Client: My target is a DUF4296 domain-containing protein from Bacteroidota: MEIMQEKDSRSIARIYLFSAFIFCSSIITGCFEDPRDSANIVAPSGIIAKDSFVLLLSDIQLIEAASKNRVWRNDDVKKRLGEAYLEVFEKYSVSKEEFETSHAWWWSHPVAMKSVLLEVTENLSQLEAER

The starting minibinder has 94 residues: SDEEIDEVLEEVAEEYPGVDKDEVKAKIKALLKPSDDDAEYLIMALSPQPSLLGDVDKKEALKEIARLIVVSDDYEDMSLERAKKLKRIVERRQ

Where do they meet?

Consultant: All structures and outcomes here are computed, with no binding measurements behind them. Binder helix 3 lies against target Glu64 to Asn69, and the following loop reaches target Tyr85, Phe99 and His103. Helix 4 covers target Trp107 and Pro110. Helix 5 runs along target Leu117 to Glu128 and also meets target Leu62 and Ala65.

Client: What happens with Met44→Val and Met78→Glu in the binder?

Consultant: Predicted affinity increases, and this variant becomes the baseline. In helix 3, Val44 keeps methionine's contacts with target Glu64 and Ala65 and adds Gln61 and Lys68. In helix 5, Glu78 stays against target Leu118 but trades Leu117 for a hydrogen bond to Thr121. Either a compact side chain or a new acceptor for the threonine hydroxyl could account for the gain.

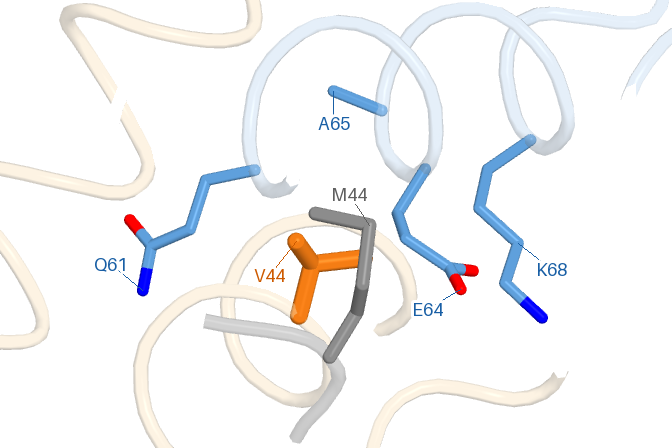
Met44→Val beside target Gln61, Glu64, Ala65 and Lys68, with the old side chain gray, the new one orange and target residues blue. The close-ups each come from a single predicted structure, whose polar contacts are dashed; the text counts only contacts that most of the models share.

Client: And Val44→His with Leu86→Glu?

Consultant: The pair is predicted to be very harmful. No reliable complex emerges. Leu86, in helix 5, normally nestles among target Gln61, Leu62, Ala65 and Leu124. Burying a charge in those mostly nonpolar surroundings is probably costly, though histidine may also fit poorly in valine's place.

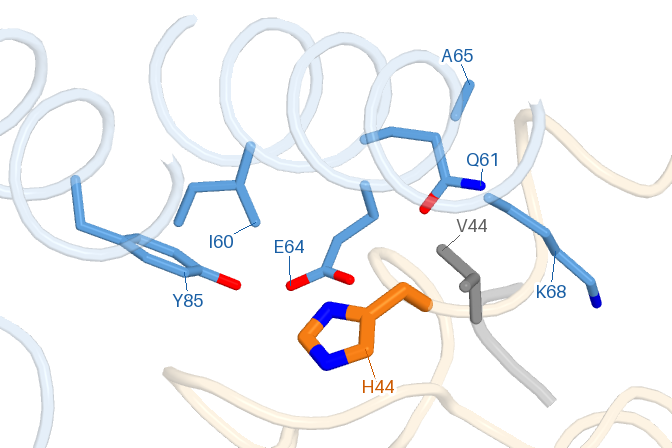
Val44→His with target Gln61, Glu64, Ala65 and Lys68.

Client: What about Arg93→Asp?

Consultant: It is predicted to be harmless, with no gain, so Arg93 stays. This helix 5 arginine only grazes target Leu127, and aspartate finds no lasting partner. Such a peripheral location may explain why reversing the charge matters so little.

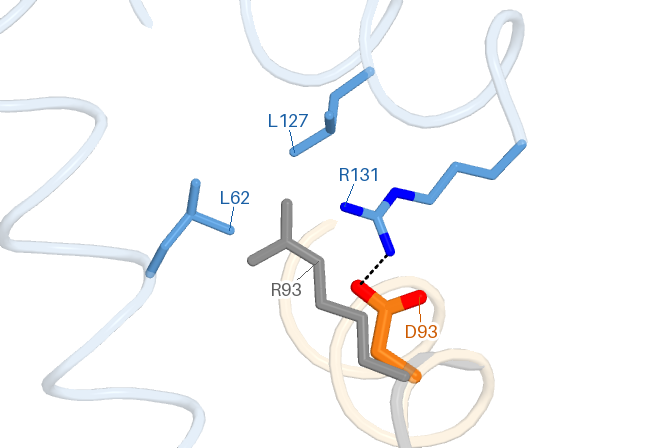
Arg93→Asp near target Leu62, Leu127 and Arg131.

Client: How does Arg82→Thr fare?

Consultant: Predicted affinity decreases. From helix 5, Arg82 lies along target Leu117, Val120 and Leu124 and hydrogen-bonds to Thr121. Threonine keeps that bond but loses the packing, suggesting that arginine's long carbon chain is useful here. Binder Glu78 also loses its bond to target Thr121, and binder Lys85 its salt bridge to target Glu128.

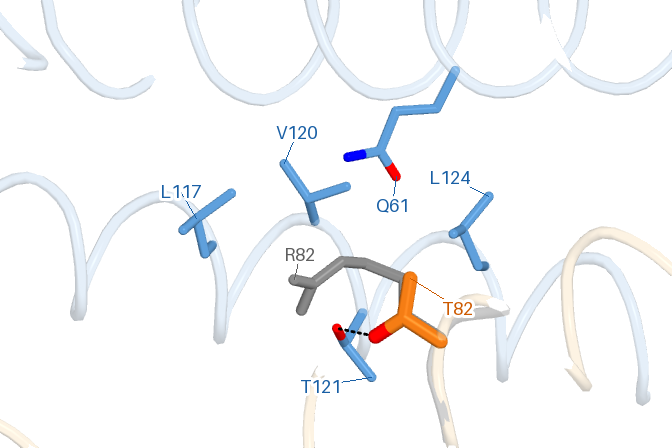
Arg82→Thr with target Leu117, Val120, Thr121 and Leu124.

Client: And Leu86→Gly?

Consultant: That is predicted to destabilize the complex greatly. With no side chain, glycine gives up leucine's contacts with target Gln61, Leu62, Ala65 and Leu124, and the binder docks differently. This single substitution points to Leu86 as a hydrophobic anchor, although glycine may also loosen helix 5.

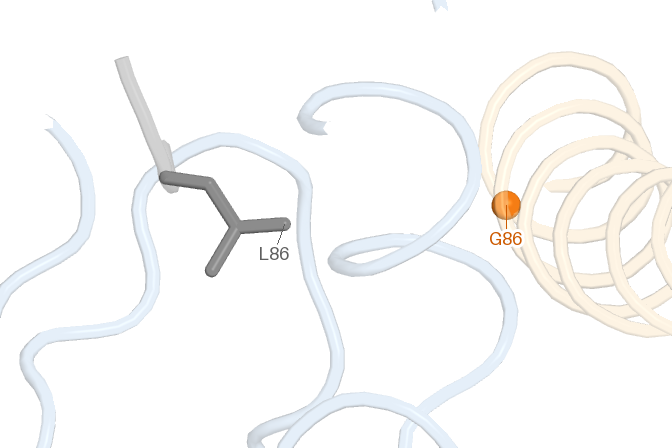
Leu86→Gly, with the old binder superimposed on the new pose.

Client: What of Glu64→Ala, Ser72→Leu, Leu86→Phe and Ile89→Ser together?

Consultant: The calculation strongly disfavors them, and cannot place the binder with confidence. In the baseline, binder Glu64 in helix 4 touches target Trp107, loop residue Ser72 touches target Lys114, and Leu86 and Ile89 share target Leu62 and Leu124. Phenylalanine might crowd that patch while serine removes nonpolar surface, but the blame cannot be divided.

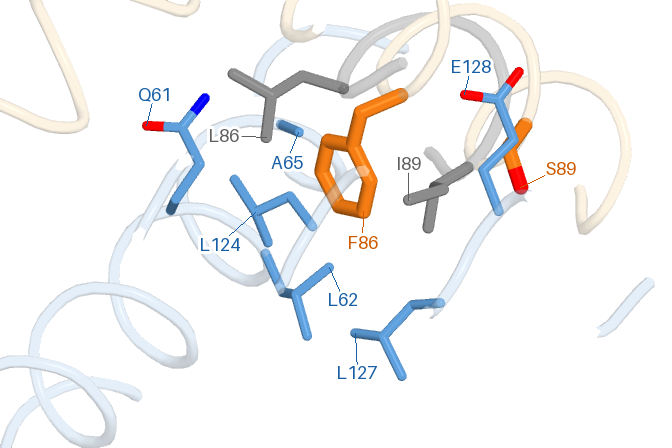
Leu86→Phe and Ile89→Ser with target Leu62, Ala65, Leu124 and Glu128.

Client: And Leu68→Val with Ile89→Leu?

Consultant: Predicted affinity is about unchanged, and neither is kept. Val68 in helix 4 still meets target Trp107, Pro110 and Lys114. Leu89 retains target Leu62, Leu124 and Glu128 and adds Leu127. Both sites seem to accept a similar aliphatic side chain.

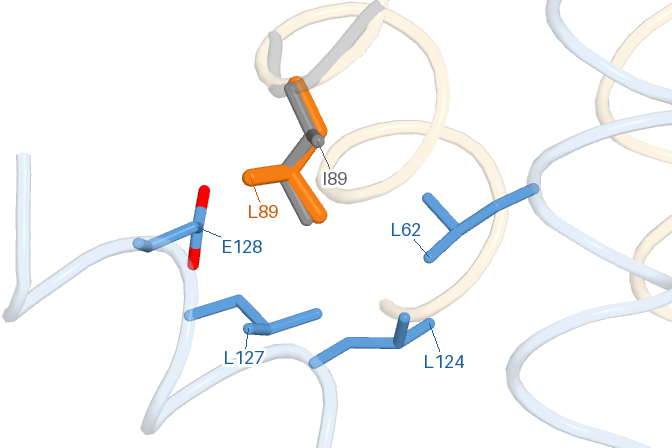
Ile89→Leu among target Leu62, Leu124, Leu127 and Glu128.

Client: How about Ala45→Leu, Pro50→His, Arg82→Leu and Arg93→Trp?

Consultant: This set is expected to hurt badly, leaving no trustworthy arrangement to inspect. It replaces a loop proline resting on target Ile60, Phe99 and His103, and the arginine bonded to target Thr121. Ala45 in helix 3 only skims target Gln61, as Arg93 does Leu127. Added bulk or lost contacts could be responsible; no single cause is isolated.

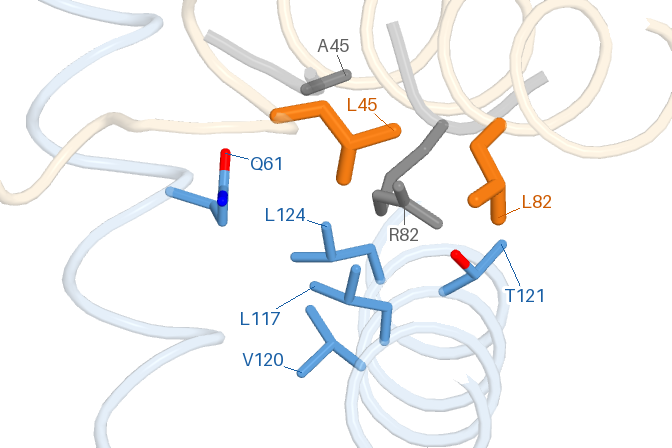
Arg82→Leu and Ala45→Leu with target Gln61, Leu117, Val120, Thr121 and Leu124.

Client: What do Tyr16→Ser and Val44→Leu do?

Consultant: They lower predicted affinity. Loop residue Tyr16 rests against target Asp37 and hydrogen-bonds to it, whereas the shorter serine makes no stable contact. Leu44 still meets target Glu64, Ala65 and Lys68, but a backbone hydrogen bond replaces the packing against Gln61. Either substitution could carry the cost.

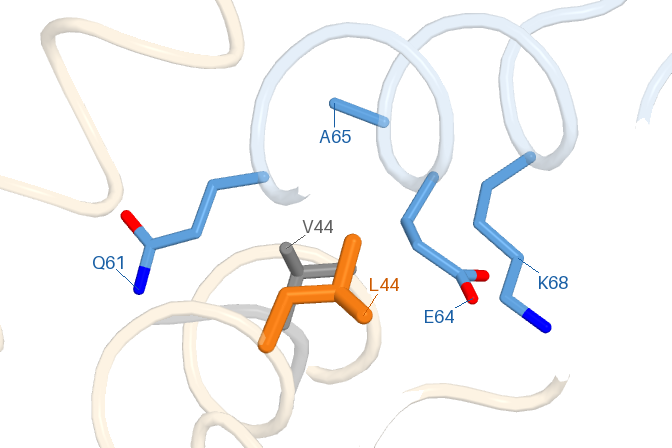
Val44→Leu beside target Gln61, Glu64, Ala65 and Lys68.

Client: And Pro48→Glu?

Consultant: Predicted affinity decreases sharply, and the binder's placement becomes uncertain. Pro48, in the loop after helix 3, leans on target Trp107 while its backbone bonds to target His103. A carboxylate may be unwelcome beside that aromatic surface, or may alter the loop's shape.

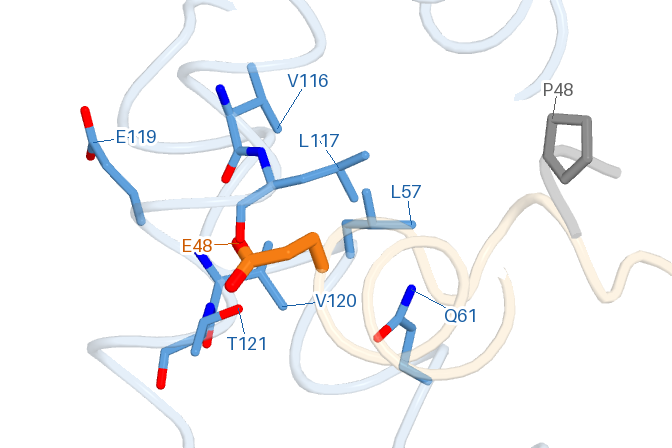
Pro48→Glu, with the variant overlaid on the earlier pose and target Leu57, Gln61, Leu117 and Val120 among the residues drawn.

Client: What about Glu91→Lys?

Consultant: The calculation is essentially indifferent, so Glu91 remains. Either side chain at this helix 5 position merely brushes target Asn69, which probably leaves its charge little to act on.

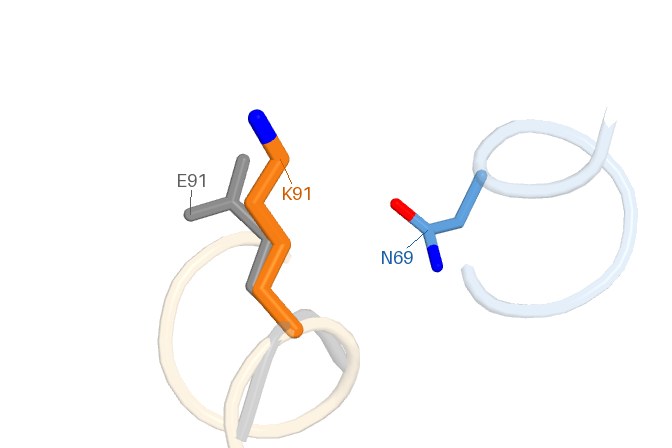
Glu91→Lys near target Asn69.

Client: How do Tyr41→Trp, Leu68→Lys, Arg92→Lys and Gln94→Tyr fare?

Consultant: They are predicted to destabilize the complex severely. Trp41 in helix 3 keeps target Ala65 and adds Asn69. Lys68 bonds to the backbone of target Trp107, but brings a charge against nonpolar Trp107, Pro110 and Met113. Near the binder's end, Lys92 loses arginine's bonds to the backbone of target Glu128 and Glu130, and Tyr94 loses glutamine's bond to target Asn69. Several of these changes may contribute.

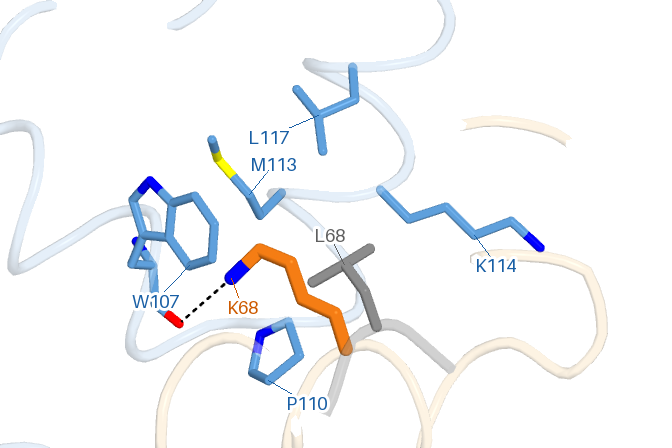
Leu68→Lys with target Trp107, Pro110, Met113 and Lys114.

Client: And Tyr16→Gln, Glu64→Ala, Glu78→Thr and Arg93→Tyr?

Consultant: A large drop in predicted affinity follows. Binder Ala64 still touches target Trp107, but the other three new residues have no steady partner. Gone are Tyr16's hold on target Asp37 and Glu78's on target Leu118 and Thr121. Those losses are plausible causes, though none is examined alone.

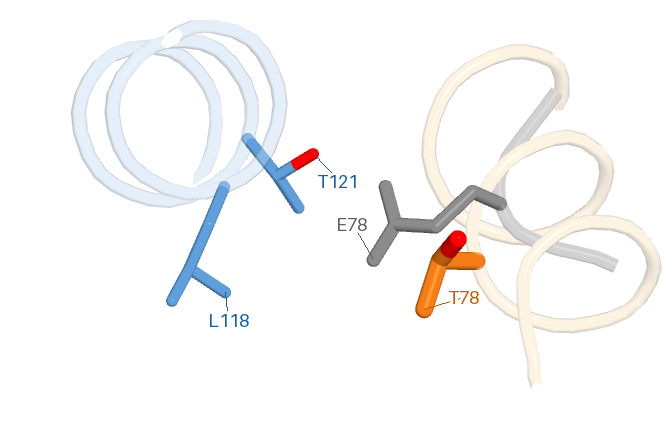
Glu78→Thr beside target Leu118 and Thr121.

Client: What does Asp74→Tyr do?

Consultant: It is predicted to be very harmful. This loop aspartate has only marginal contact with target Lys114 in the baseline, while tyrosine packs against it, so the contacts don't explain the result. Asp74 forms a salt bridge with that lysine in the starting design, so its charge may matter, as may its effect on loop shape.

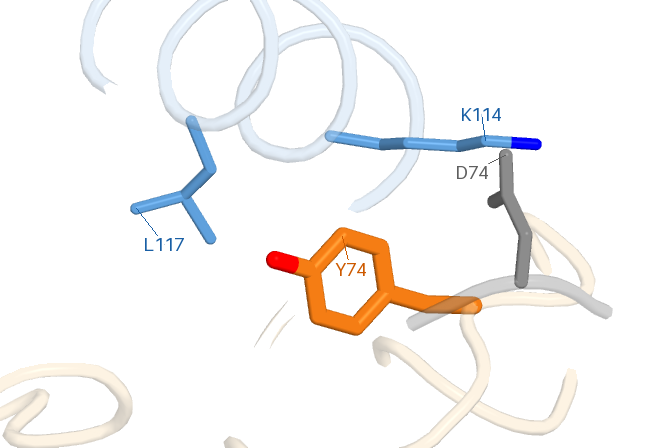
Asp74→Tyr near target Lys114 and Leu117, with the old binder superimposed on the new pose.

Client: And Glu64→Arg in the binder?

Consultant: This is predicted to be helpful, and Arg64 joins the baseline. Both residues lie against target Trp107, so no new contact accounts for the gain. One reasonable inference is that the electron-rich indole ring suits a positive guanidinium group better than a negative carboxylate.

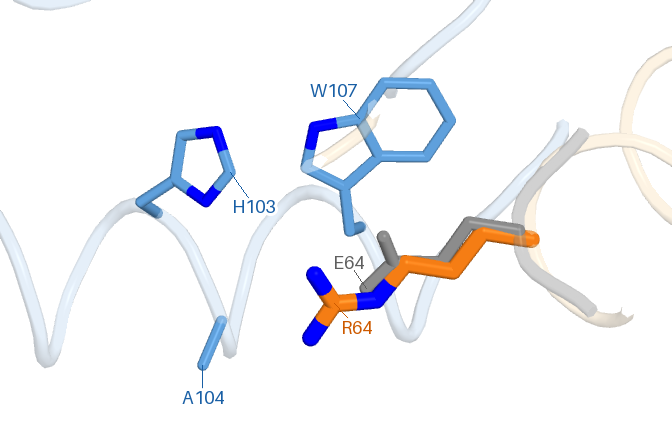
Glu64→Arg with target His103, Ala104 and Trp107.

Client: What about Ser47→Gly, Pro48→Ser, Gln49→Lys and Leu52→Pro?

Consultant: Together they are predicted to stabilize the complex, and all four loop substitutions enter the baseline. Where Ser47 hardly reaches target Trp107, Gly47 makes backbone hydrogen bonds to both His103 and Trp107. Ser48 keeps the Trp107 contact, so proline is not essential there. Lys49 loses a faint contact with target His103, and Pro52 keeps target Tyr85 while exchanging Phe89 and Lys96 for Leu81. Binder Arg64 also gains a bond to target His103. Redistributing flexibility may seat the loop better, but the credit belongs to the group.

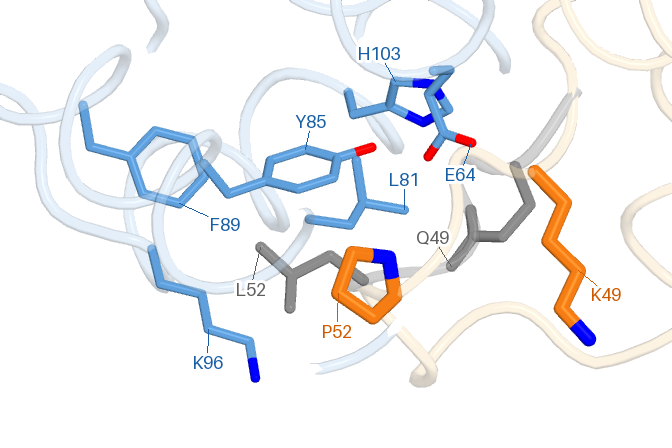
Leu52→Pro and Gln49→Lys with target Leu81, Tyr85, Phe89, Lys96 and His103.

Client: How about Tyr16→Asp, Glu40→Ala, Val90→Ile and Arg93→Leu?

Consultant: That variant is strongly disfavored by the calculation. In helix 3, Ala40 loses glutamate's contact with target Lys68. In helix 5, Val90 meets target Ala65, Ala66 and Asn69, whereas Ile90 keeps only Ala65. Binder positions 16 and 93 lose contacts that are already faint. Removing an acid beside a lysine, or enlarging a snug valine, might explain it.

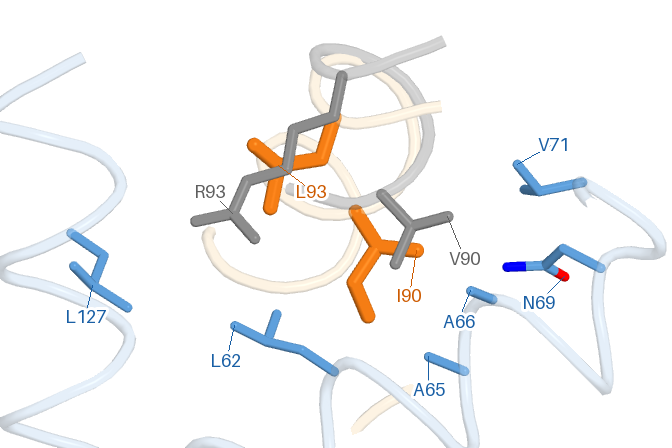
Val90→Ile and Arg93→Leu with target Leu62, Ala65, Ala66, Asn69 and Leu127.

Client: And Gly54→Tyr with Glu91→Gln?

Consultant: They are expected neither to help nor to hurt, and the baseline stands. Loop residue Gly54 scarcely meets target Glu100, while tyrosine lies against both Lys96 and Glu100. Gln91 remains at the fringe of target Asn69. Extra contact with flexible, charged side chains may be worth little.

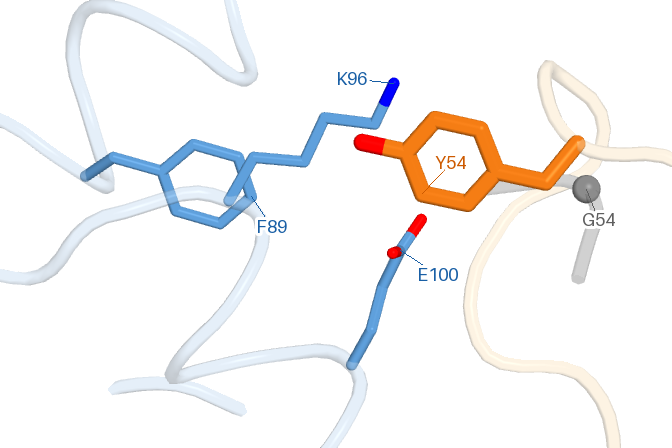
Gly54→Tyr near target Phe89, Lys96 and Glu100.

Client: What happens with Asp37→Glu and Arg64→Met?

Consultant: Predicted affinity decreases. Binder loop position 37 has no persistent target contact either way. Met64 rests on target His103 and Trp107 but lacks arginine's charge and its hydrogen bond to His103, and binder Ser51 loses its backbone bond to target Glu64. Position 64 is the likelier cause, though the pairing leaves that unproven.

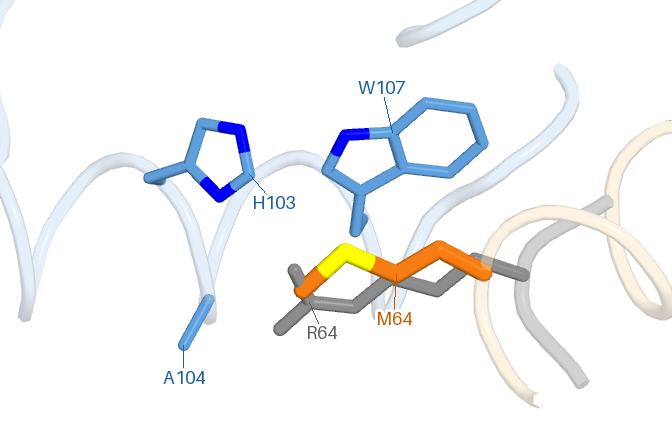
Arg64→Met with target His103, Ala104 and Trp107.

Client: Which design comes out best overall?

Consultant: The one carrying Met44→Val, Ser47→Gly, Pro48→Ser, Gln49→Lys, Leu52→Pro, Glu64→Arg and Met78→Glu. Its predicted affinity is far above the starting design's, and its interface is modelled with confidence.

Its sequence is: SDEEIDEVLEEVAEEYPGVDKDEVKAKIKALLKPSDDDAEYLIVALGSKPSPLGDVDKKEALKRIARLIVVSDDYEDESLERAKKLKRIVERRQ

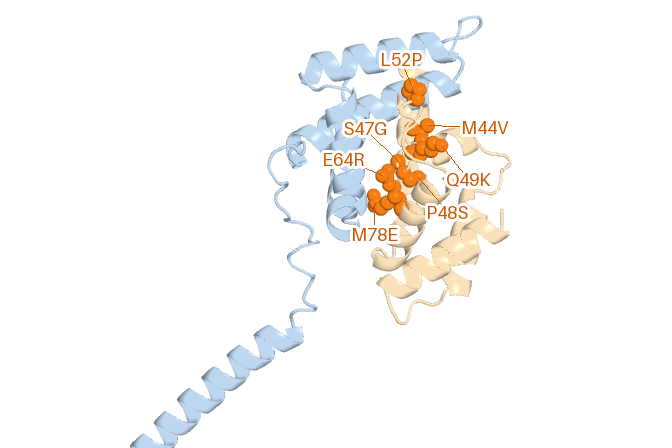
The whole final complex, with the target pale blue, the binder pale orange and side chains that differ from the start as orange spheres.

Client: So what does this target want from a binder?

Consultant: The predictions favor aliphatic side chains on the patch around target Leu62, Ala65 and Leu124. Binder Leu86 has the clearest support, accompanied by isoleucine or leucine at 89 and valine at 90. They also favor long Arg82 across target Leu117 and Val120, with a hydrogen bond to Thr121. Around target Trp107, they favor arginine at binder position 64 and accept leucine or valine at 68. Compact Val44, hydrogen-bonding Glu78 and the loop with Gly47 and Pro52 are supported only in combinations.

The calculation disfavors glycine at binder position 86, threonine at 82, glutamate at 48 and tyrosine in place of Asp74. Charges at 68 or 86 also look risky, though that evidence comes from combined substitutions. Peripheral positions 91 and 93 each tolerate a charge reversal, and extra contact alone does not ensure higher predicted affinity.